Side-chain preferences of a nanobody against Holliday junction resolvase

The surface that this nanobody covers on Holliday junction resolvase consists mainly of β-strands, with neighbouring helices and loops contributing. Methionine, tryptophan and aliphatic side chains lie there alongside several lysines and arginines. All structures and binding outcomes described here come from computation, not from experiment.

Target sequence: MTKTPSYVLGRAREHSLRYKLIREGWFCIRCQGSAGGMPSANIKPVDLIAVRKGAVSFIQVSKRLNDISDEERKELRRLGRKYGARPVIAYKIGNDWMMKSIR

Starting nanobody: QVQLQESGGGLVQAGGSLRLSCAASGSIDDIDRMGWYRQAPGKQRELLASILILGLTNYADSVKDRFTISRDNAKNTVYLQINSLKPEDTAVYYCNSRIDDDDDPALDYWGQGTQVTVSS

The two are predicted to dock like this:
Amino acid sequence: MTKTPSYVLGRAREHSLRYKLIREGWFCIRCQGSAGGMPSANIKPVDLIAVRKGAVSFIQVSKRLNDISDEERKELRRLGRKYGARPVIAYKIGNDWMMKSIR
Amino acid sequence: QVQLQESGGGLVQAGGSLRLSCAASGSIDDIDRMGWYRQAPGKQRELLASILILGLTNYADSVKDRFTISRDNAKNTVYLQINSLKPEDTAVYYCNSRIDDDDDPALDYWGQGTQVTVSS
């Protein structure tokens, strides 16, 4: 039968990471932006916001590290600098999460 | 560049425990992942546990219930608690740090290793 659509898999990935971050003690919310919706200014710069005492991270979530475009990375970095949040790309290798700071 | 110094290894009887420490210095703000590996004679180095920049941890199945990785950010130190040790755990244990870069290959820094010897 048909495979699960990619936007559903992306949303599931975001929820999975969000729950793991909550277990690690982060207040973590998903930002609006779904398949079929248009992010403002043509770029959806942040998928998750994670907050803890003294720390804020803006997180972009992808299946693979290289799925995040140069333009998206630049915007994530810009917002991180502007608001004092650590810009992070989270992605998977096999079943393991990986994370990369964008500076 | 990153410097890593392991400590805490030694000789221990089977069933015992050790806490390994890895102190990081240098360009530590750029580190994306820290991890512990081990290498027994005649075997390949294997990843045991890692800790990511937001505190998520990954473990090899072989050690999942016995080993715990943790980090003290104030001391820039990562720990590996190794419990219920078996003679098979005898190896040199290495600390690793990884810095990923968009434009360059990932950079891995290694400590010199600390010997863990488990007697029966």

Residues are numbered sequentially along each chain, not by an antibody scheme. Every swap is in the binder, and each variant is built on and compared with the incumbent, the best design so far.

The first variant is D30Q+N58Y. In CDR1, D30 forms a salt bridge with target R103, while N58 in CDR2 rests against target D96 and hydrogen-bonds to the backbone of W97. Introducing the pair decreases predicted affinity. No reliable bound arrangement emerges; the lost charge or the bulkier tyrosine could be responsible.

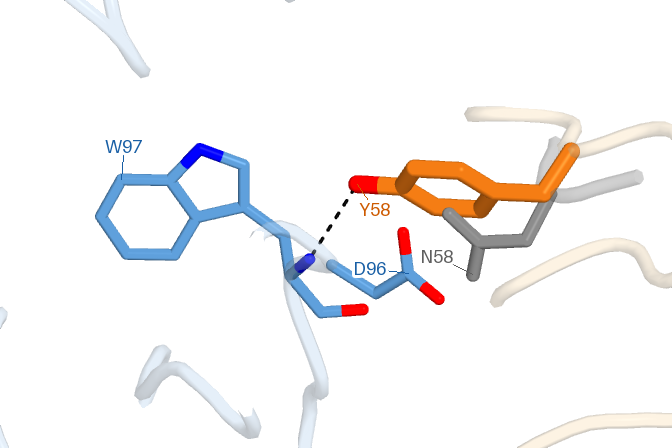
N58Y beside target D96 and W97, with the old side chain in gray, the new one in orange and target residues in blue. Each close-up shows one of several predicted models, with close polar atoms joined by dashes; a bond that most other predictions lack is treated as absent in the text.

D32R replaces a CDR1 aspartate that hydrogen-bonds to the backbone of target S101. Following this swap, the binder is predicted to bind far more weakly and cannot be placed with confidence. Arginine probably forfeits that bond while bringing positive charge near target K100 and R103.

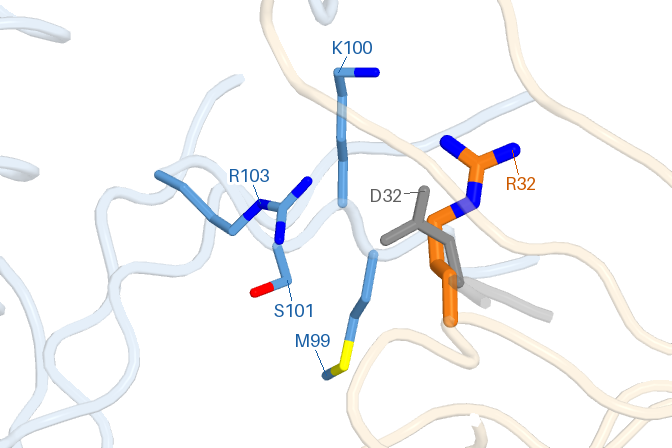
D32R with target M99, K100, S101 and R103.

D29Y+I53D alters a CDR1 residue whose backbone bonds to target R103, and a CDR2 isoleucine lying against target R86, V88, M99 and S101. In the modelled complex, the change is affinity-reducing. The geometry is uncertain, but burying a carboxylate beside valine and methionine is a plausible cost.

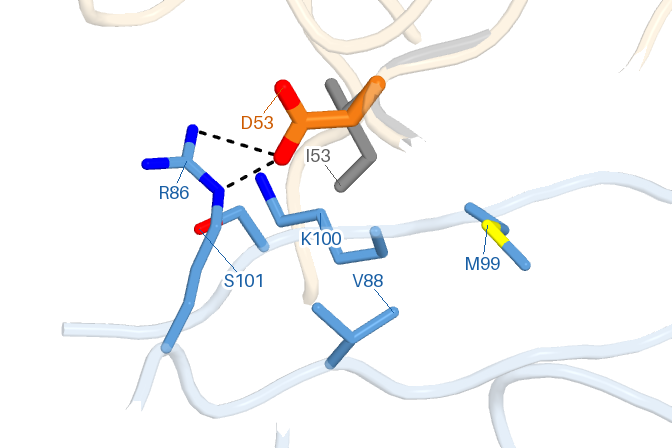
I53D among target R86, V88, M99 and S101.

D29R+D101S changes the same backbone partner of target R103, along with a CDR3 aspartate that only grazes target K100. Predicted binding persists essentially unchanged, and the starting design remains the incumbent. The new arginine merely brushes target R86 and R103, and the serine stays marginal, suggesting that neither acidic side chain contributes much.

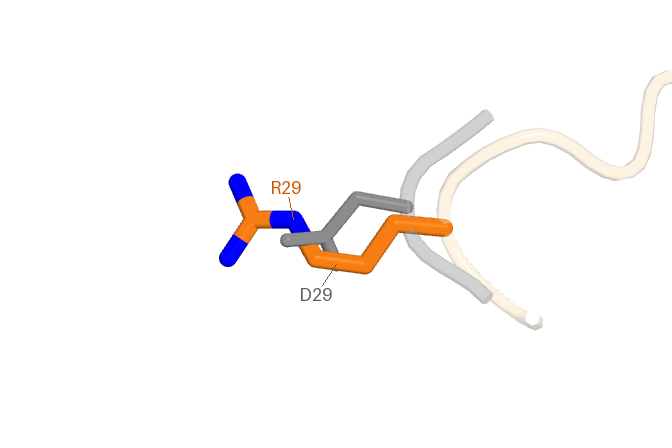
D29R, with no target residue close enough to draw.

L54N+G55N falls in CDR2. L54 nestles among target L21, W26, S57, I59 and M99, its backbone bonded to W26, while binder G55 skims target E24. Computed binding is greatly weakened, with no dependable pose. Polar asparagine probably suits this largely hydrophobic pocket poorly, and losing glycine may also strain the loop.

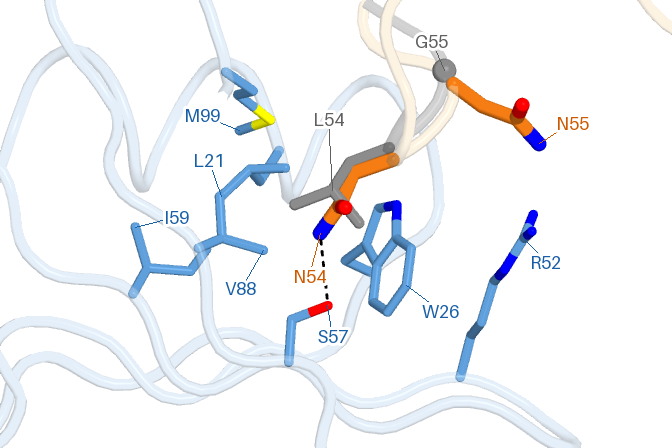
L54N+G55N with target L21, W26, S57, I59 and M99.

L56W+D102N replaces a CDR2 leucine touching target K20, L21, W97 and M99, and a CDR3 aspartate paired with target R73, R77 and K100. The result is predicted to be a much worse binder. Without a credible complex, crowding by tryptophan cannot be separated from the loss of charge pairing.

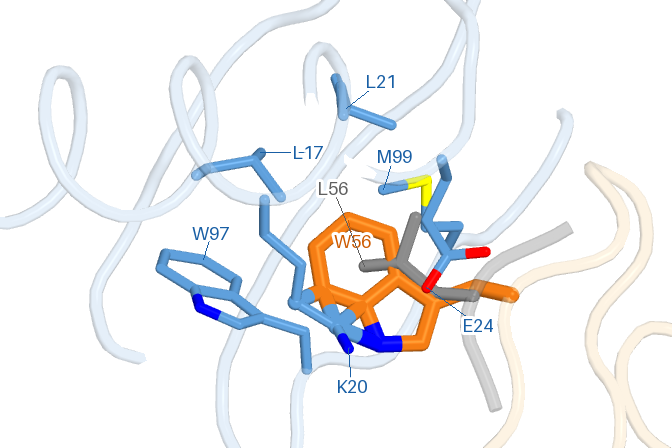
L56W with target K20, L21, W97 and M99.

R98L changes a CDR3 arginine that has no steady contact with the target. Introducing it increases predicted affinity, and this variant becomes the incumbent. The leucine makes no lasting contact either, but binder D30 and D100 gain salt bridges to target R86 and K100, respectively. Binder D32 gains a hydrogen bond to target S101, as binder I53 leaves target V88 and S101. The benefit appears indirect, perhaps from removing positive charge near a basic surface.

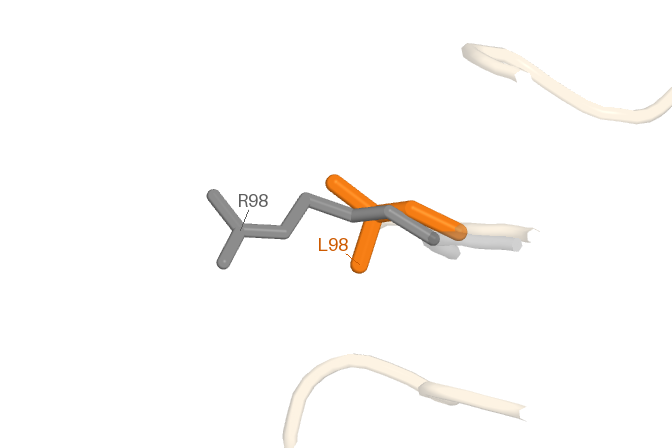
R98L, with no target residue within drawing range.

In D30Q+L52K, the outgoing aspartate pairs with target R86 and bonds through its backbone to R103; the CDR2 leucine covers target W97, M98 and M99. After these swaps, the binder is expected to bind far more weakly, and its placement becomes unreliable. Lysine on a nonpolar strand is a likely penalty, possibly compounded by the missing salt bridge.

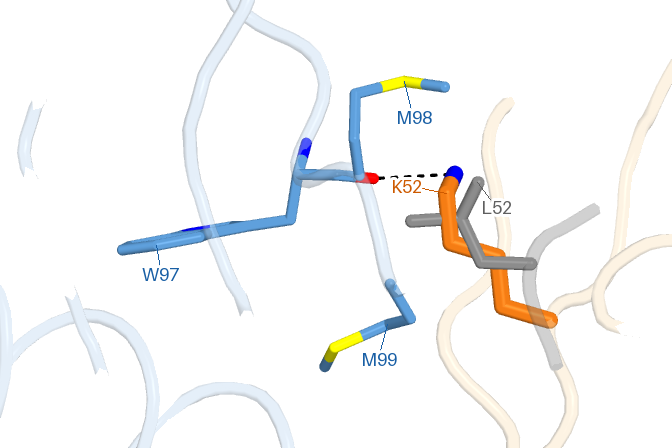
L52K against target W97, M98 and M99.

D100I+D108Y replaces two CDR3 aspartates. D100 engages target K100 through packing, a salt bridge and a backbone hydrogen bond, whereas binder D108 has no stable partner. The change is affinity-enhancing in the model, and both swaps are carried forward. Isoleucine keeps the backbone bond and lies against target Y91, M98 and K100, while the tyrosine stays unengaged. Binder I53 recovers its earlier packing, though binder D30, D32 and N58 lose polar contacts. Broader nonpolar contact plausibly outweighs these losses.

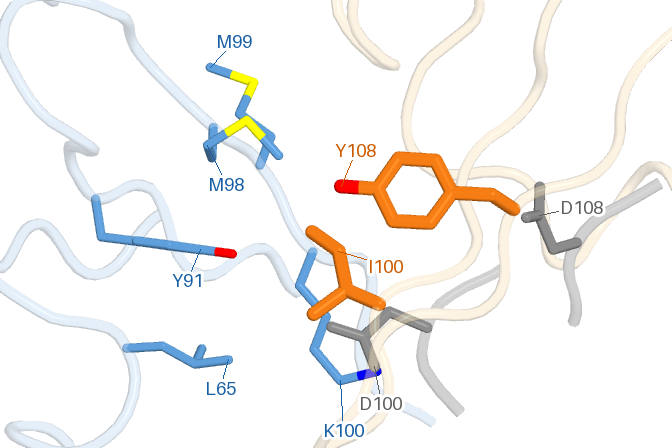
D100I+D108Y with target L65, Y91, M98 and K100.

L56M+D102Q exchanges a leucine now touching target K20, L21, E24, W97 and M99, and an aspartate paired with target R73. For this variant, predicted binding deteriorates. Methionine reaches target L17 but leaves M99, and glutamine meets target N66 and hydrogen-bonds to R73 in place of the salt bridge. Either trade could be unfavourable.

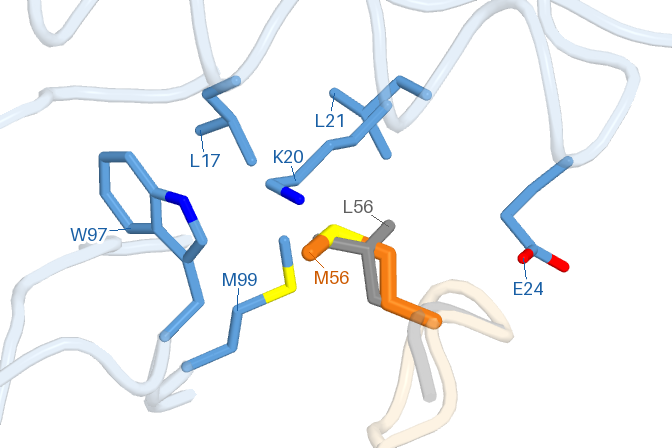
L56M with target L17, K20, L21, E24, W97 and M99.

L54K+I100A alters the leucine in the pocket by target W26 and the isoleucine against target Y91, M98 and K100. Relative to the incumbent, computed binding is severely weakened. No trustworthy structure results, but burying a charge and shortening a packed side chain could each be costly.

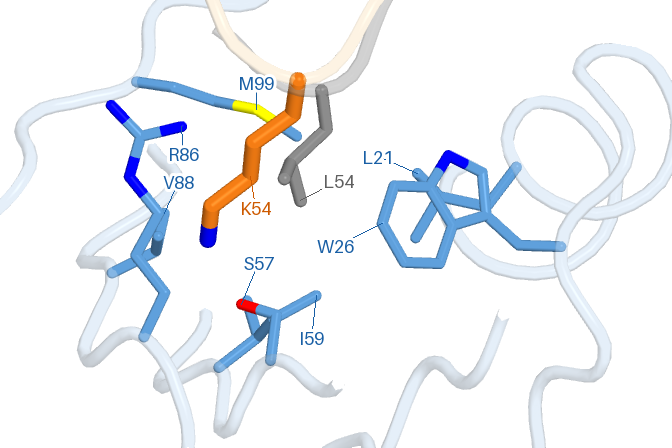
L54K, with the variant laid onto the earlier design's pose, among target L21, W26, I59, V88 and M99.

P105K replaces a CDR3 proline with no persistent target contact. The variant is predicted to be a better binder and becomes the incumbent. The lysine finds no steady partner either. Elsewhere, binder D29 gains a backbone bond to target R86 and binder D32 engages target M99 and S101, while binder I53 and N58 lose some packing. Removing proline may let the loop settle differently, but no direct contact explains the gain.

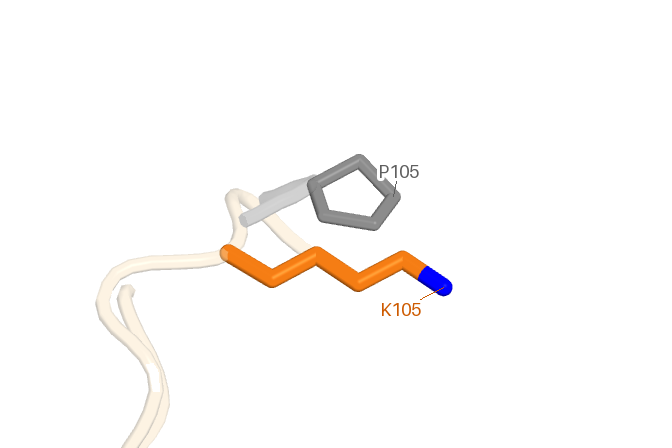
P105K, with the old binder laid onto the new pose and no target residue near enough to draw.

D32N+L56A changes an aspartate that now touches target M99 and K100, hydrogen-bonds to S101 and pairs with R103, plus the leucine spanning target K20, L21, W97 and M99. Introducing both sharply decreases predicted affinity. Asparagine bonds only to the backbone of target M99, and alanine reaches only target K20, so losses of charge pairing and packing probably combine.

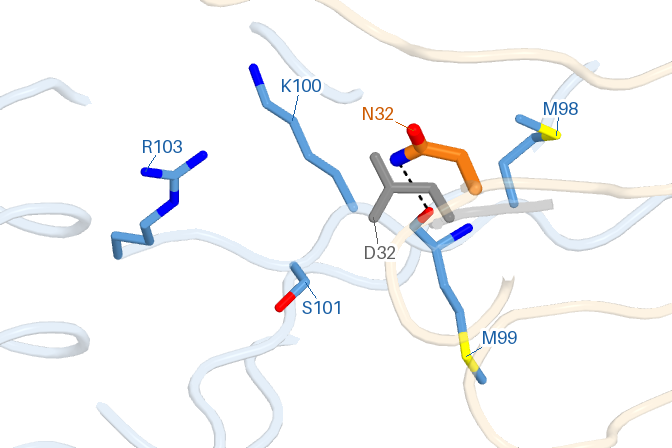
D32N with target M99, K100, S101 and R103.

D104W replaces a CDR3 aspartate that lies against target L65 and forms salt bridges with R73 and K100. Following the swap, the binder is expected to bind more weakly. Tryptophan touches the same residues and target I102, but this packing apparently cannot repay the lost charge pairing. The recently gained contacts of binder D29 and D32 also disappear.

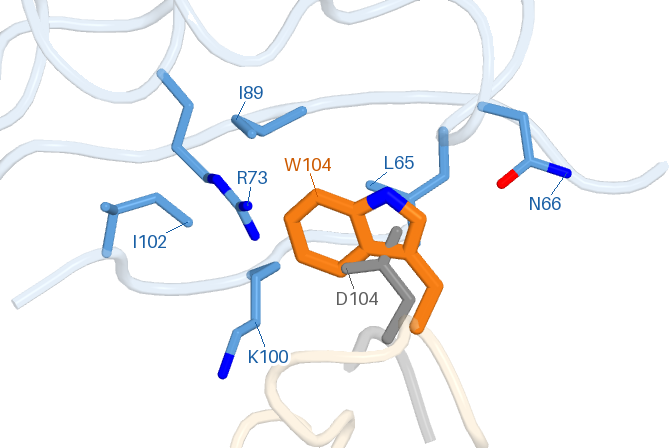
D104W with target L65, R73, K100 and I102.

D32F+L52Y puts aromatic rings in place of the aspartate bonded to target S101 and R103 and the leucine over target W97, M98 and M99. In the modelled complex, this is a strongly affinity-reducing change, leaving no convincing pose. Phenylalanine cannot supply the aspartate's polar bonds, and tyrosine may be too large against the strand.

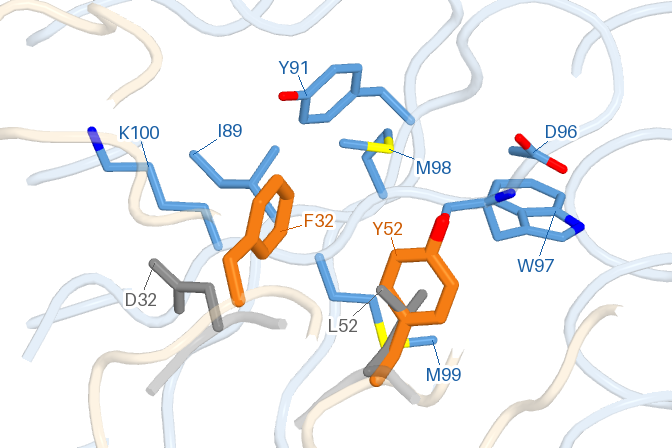
D32F+L52Y with target Y91, W97, M98, M99 and K100.

I100D restores the original aspartate where isoleucine contacts target Y91, M98 and K100 and makes a backbone bond to R103. For this variant, computed binding deteriorates. Aspartate hydrogen-bonds to target Y91 and still engages K100, but no longer covers M98. Since binder Y108 is retained, the comparison supports a contribution from the isoleucine itself, probably through nonpolar packing.

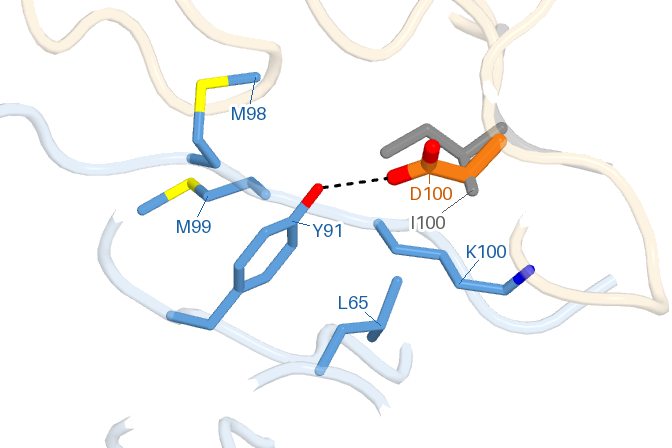
I100D with target Y91, M98 and K100.

L54F+D104E enlarges both the leucine in the pocket by target W26, now also touching V88, and the aspartate paired with target R73 and K100. The prediction is for greatly weakened binding. With no well-defined complex, the contacts cannot explain why two fairly conservative swaps cost so much.

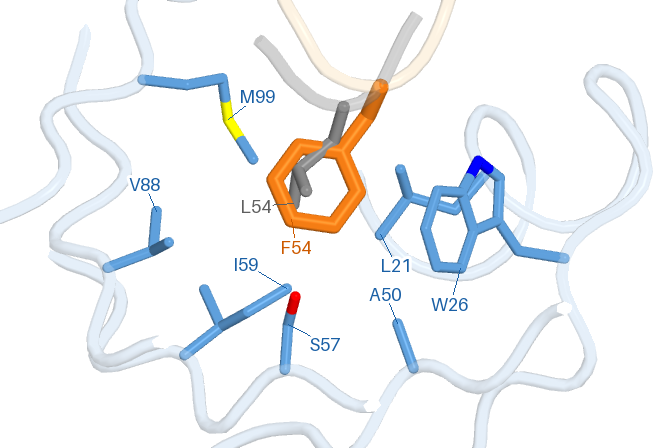
L54F with target L21, W26, A50, I59, V88 and M99.

D32S+L54F combines the same pocket swap with replacement of the aspartate engaging target M99, K100, S101 and R103. The variant is predicted to be a worse binder. Phenylalanine keeps the leucine's contacts, whereas serine bonds only to the backbone of target M99, and binder L56 and I100 lose some contacts. The missing carboxylate is a likely cause, although the larger ring may also displace its neighbours.

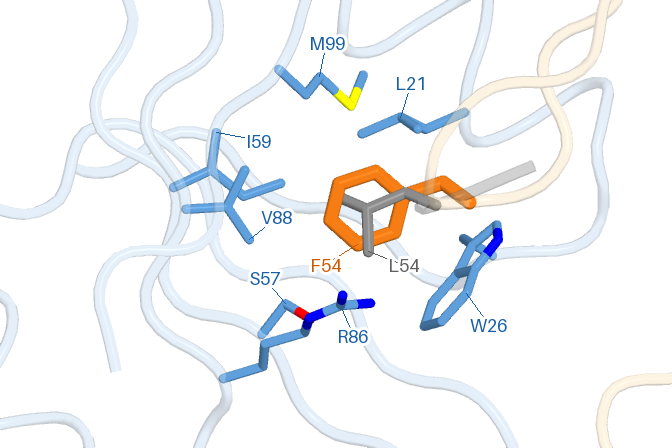
L54F with target L21, W26, I59, R86, V88 and M99.

The best design overall carries R98L+D100I+P105K+D108Y. It is predicted to bind far better than the starting nanobody, through a confidently modelled interface.

Final nanobody: QVQLQESGGGLVQAGGSLRLSCAASGSIDDIDRMGWYRQAPGKQRELLASILILGLTNYADSVKDRFTISRDNAKNTVYLQINSLKPEDTAVYYCNSLIIDDDDKALYYWGQGTQVTVSS

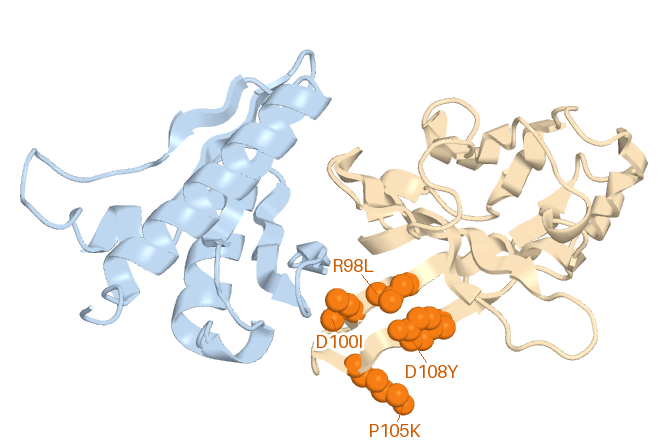
The whole final complex, with the target in pale blue, the binder in pale orange and side chains that differ from the start as orange spheres.

Against this target, the predictions favour medium-sized aliphatic side chains at the centre of the interface. Binder L52, I53, L54 and L56 cover the target surface around L21, W26, W97 and M99, and binder I100 extends that cover to target Y91 and M98. At the basic rim they favour aspartate, most clearly binder D32 facing target S101 and R103, and binder D104 facing target R73 and K100. Leucine is preferred to arginine at binder position 98, where it touches target M98 in the final model. The gain with binder K105 shows that positive charge can be accommodated away from direct contact, while the value of binder Y108 is unresolved.

The predictions argue against giving up those rim aspartates, and against charged, polar, much smaller or aromatic replacements for the aliphatic residues of CDR2. The CDR2 advice is less certain for any one position, because each of those swaps was accompanied by another.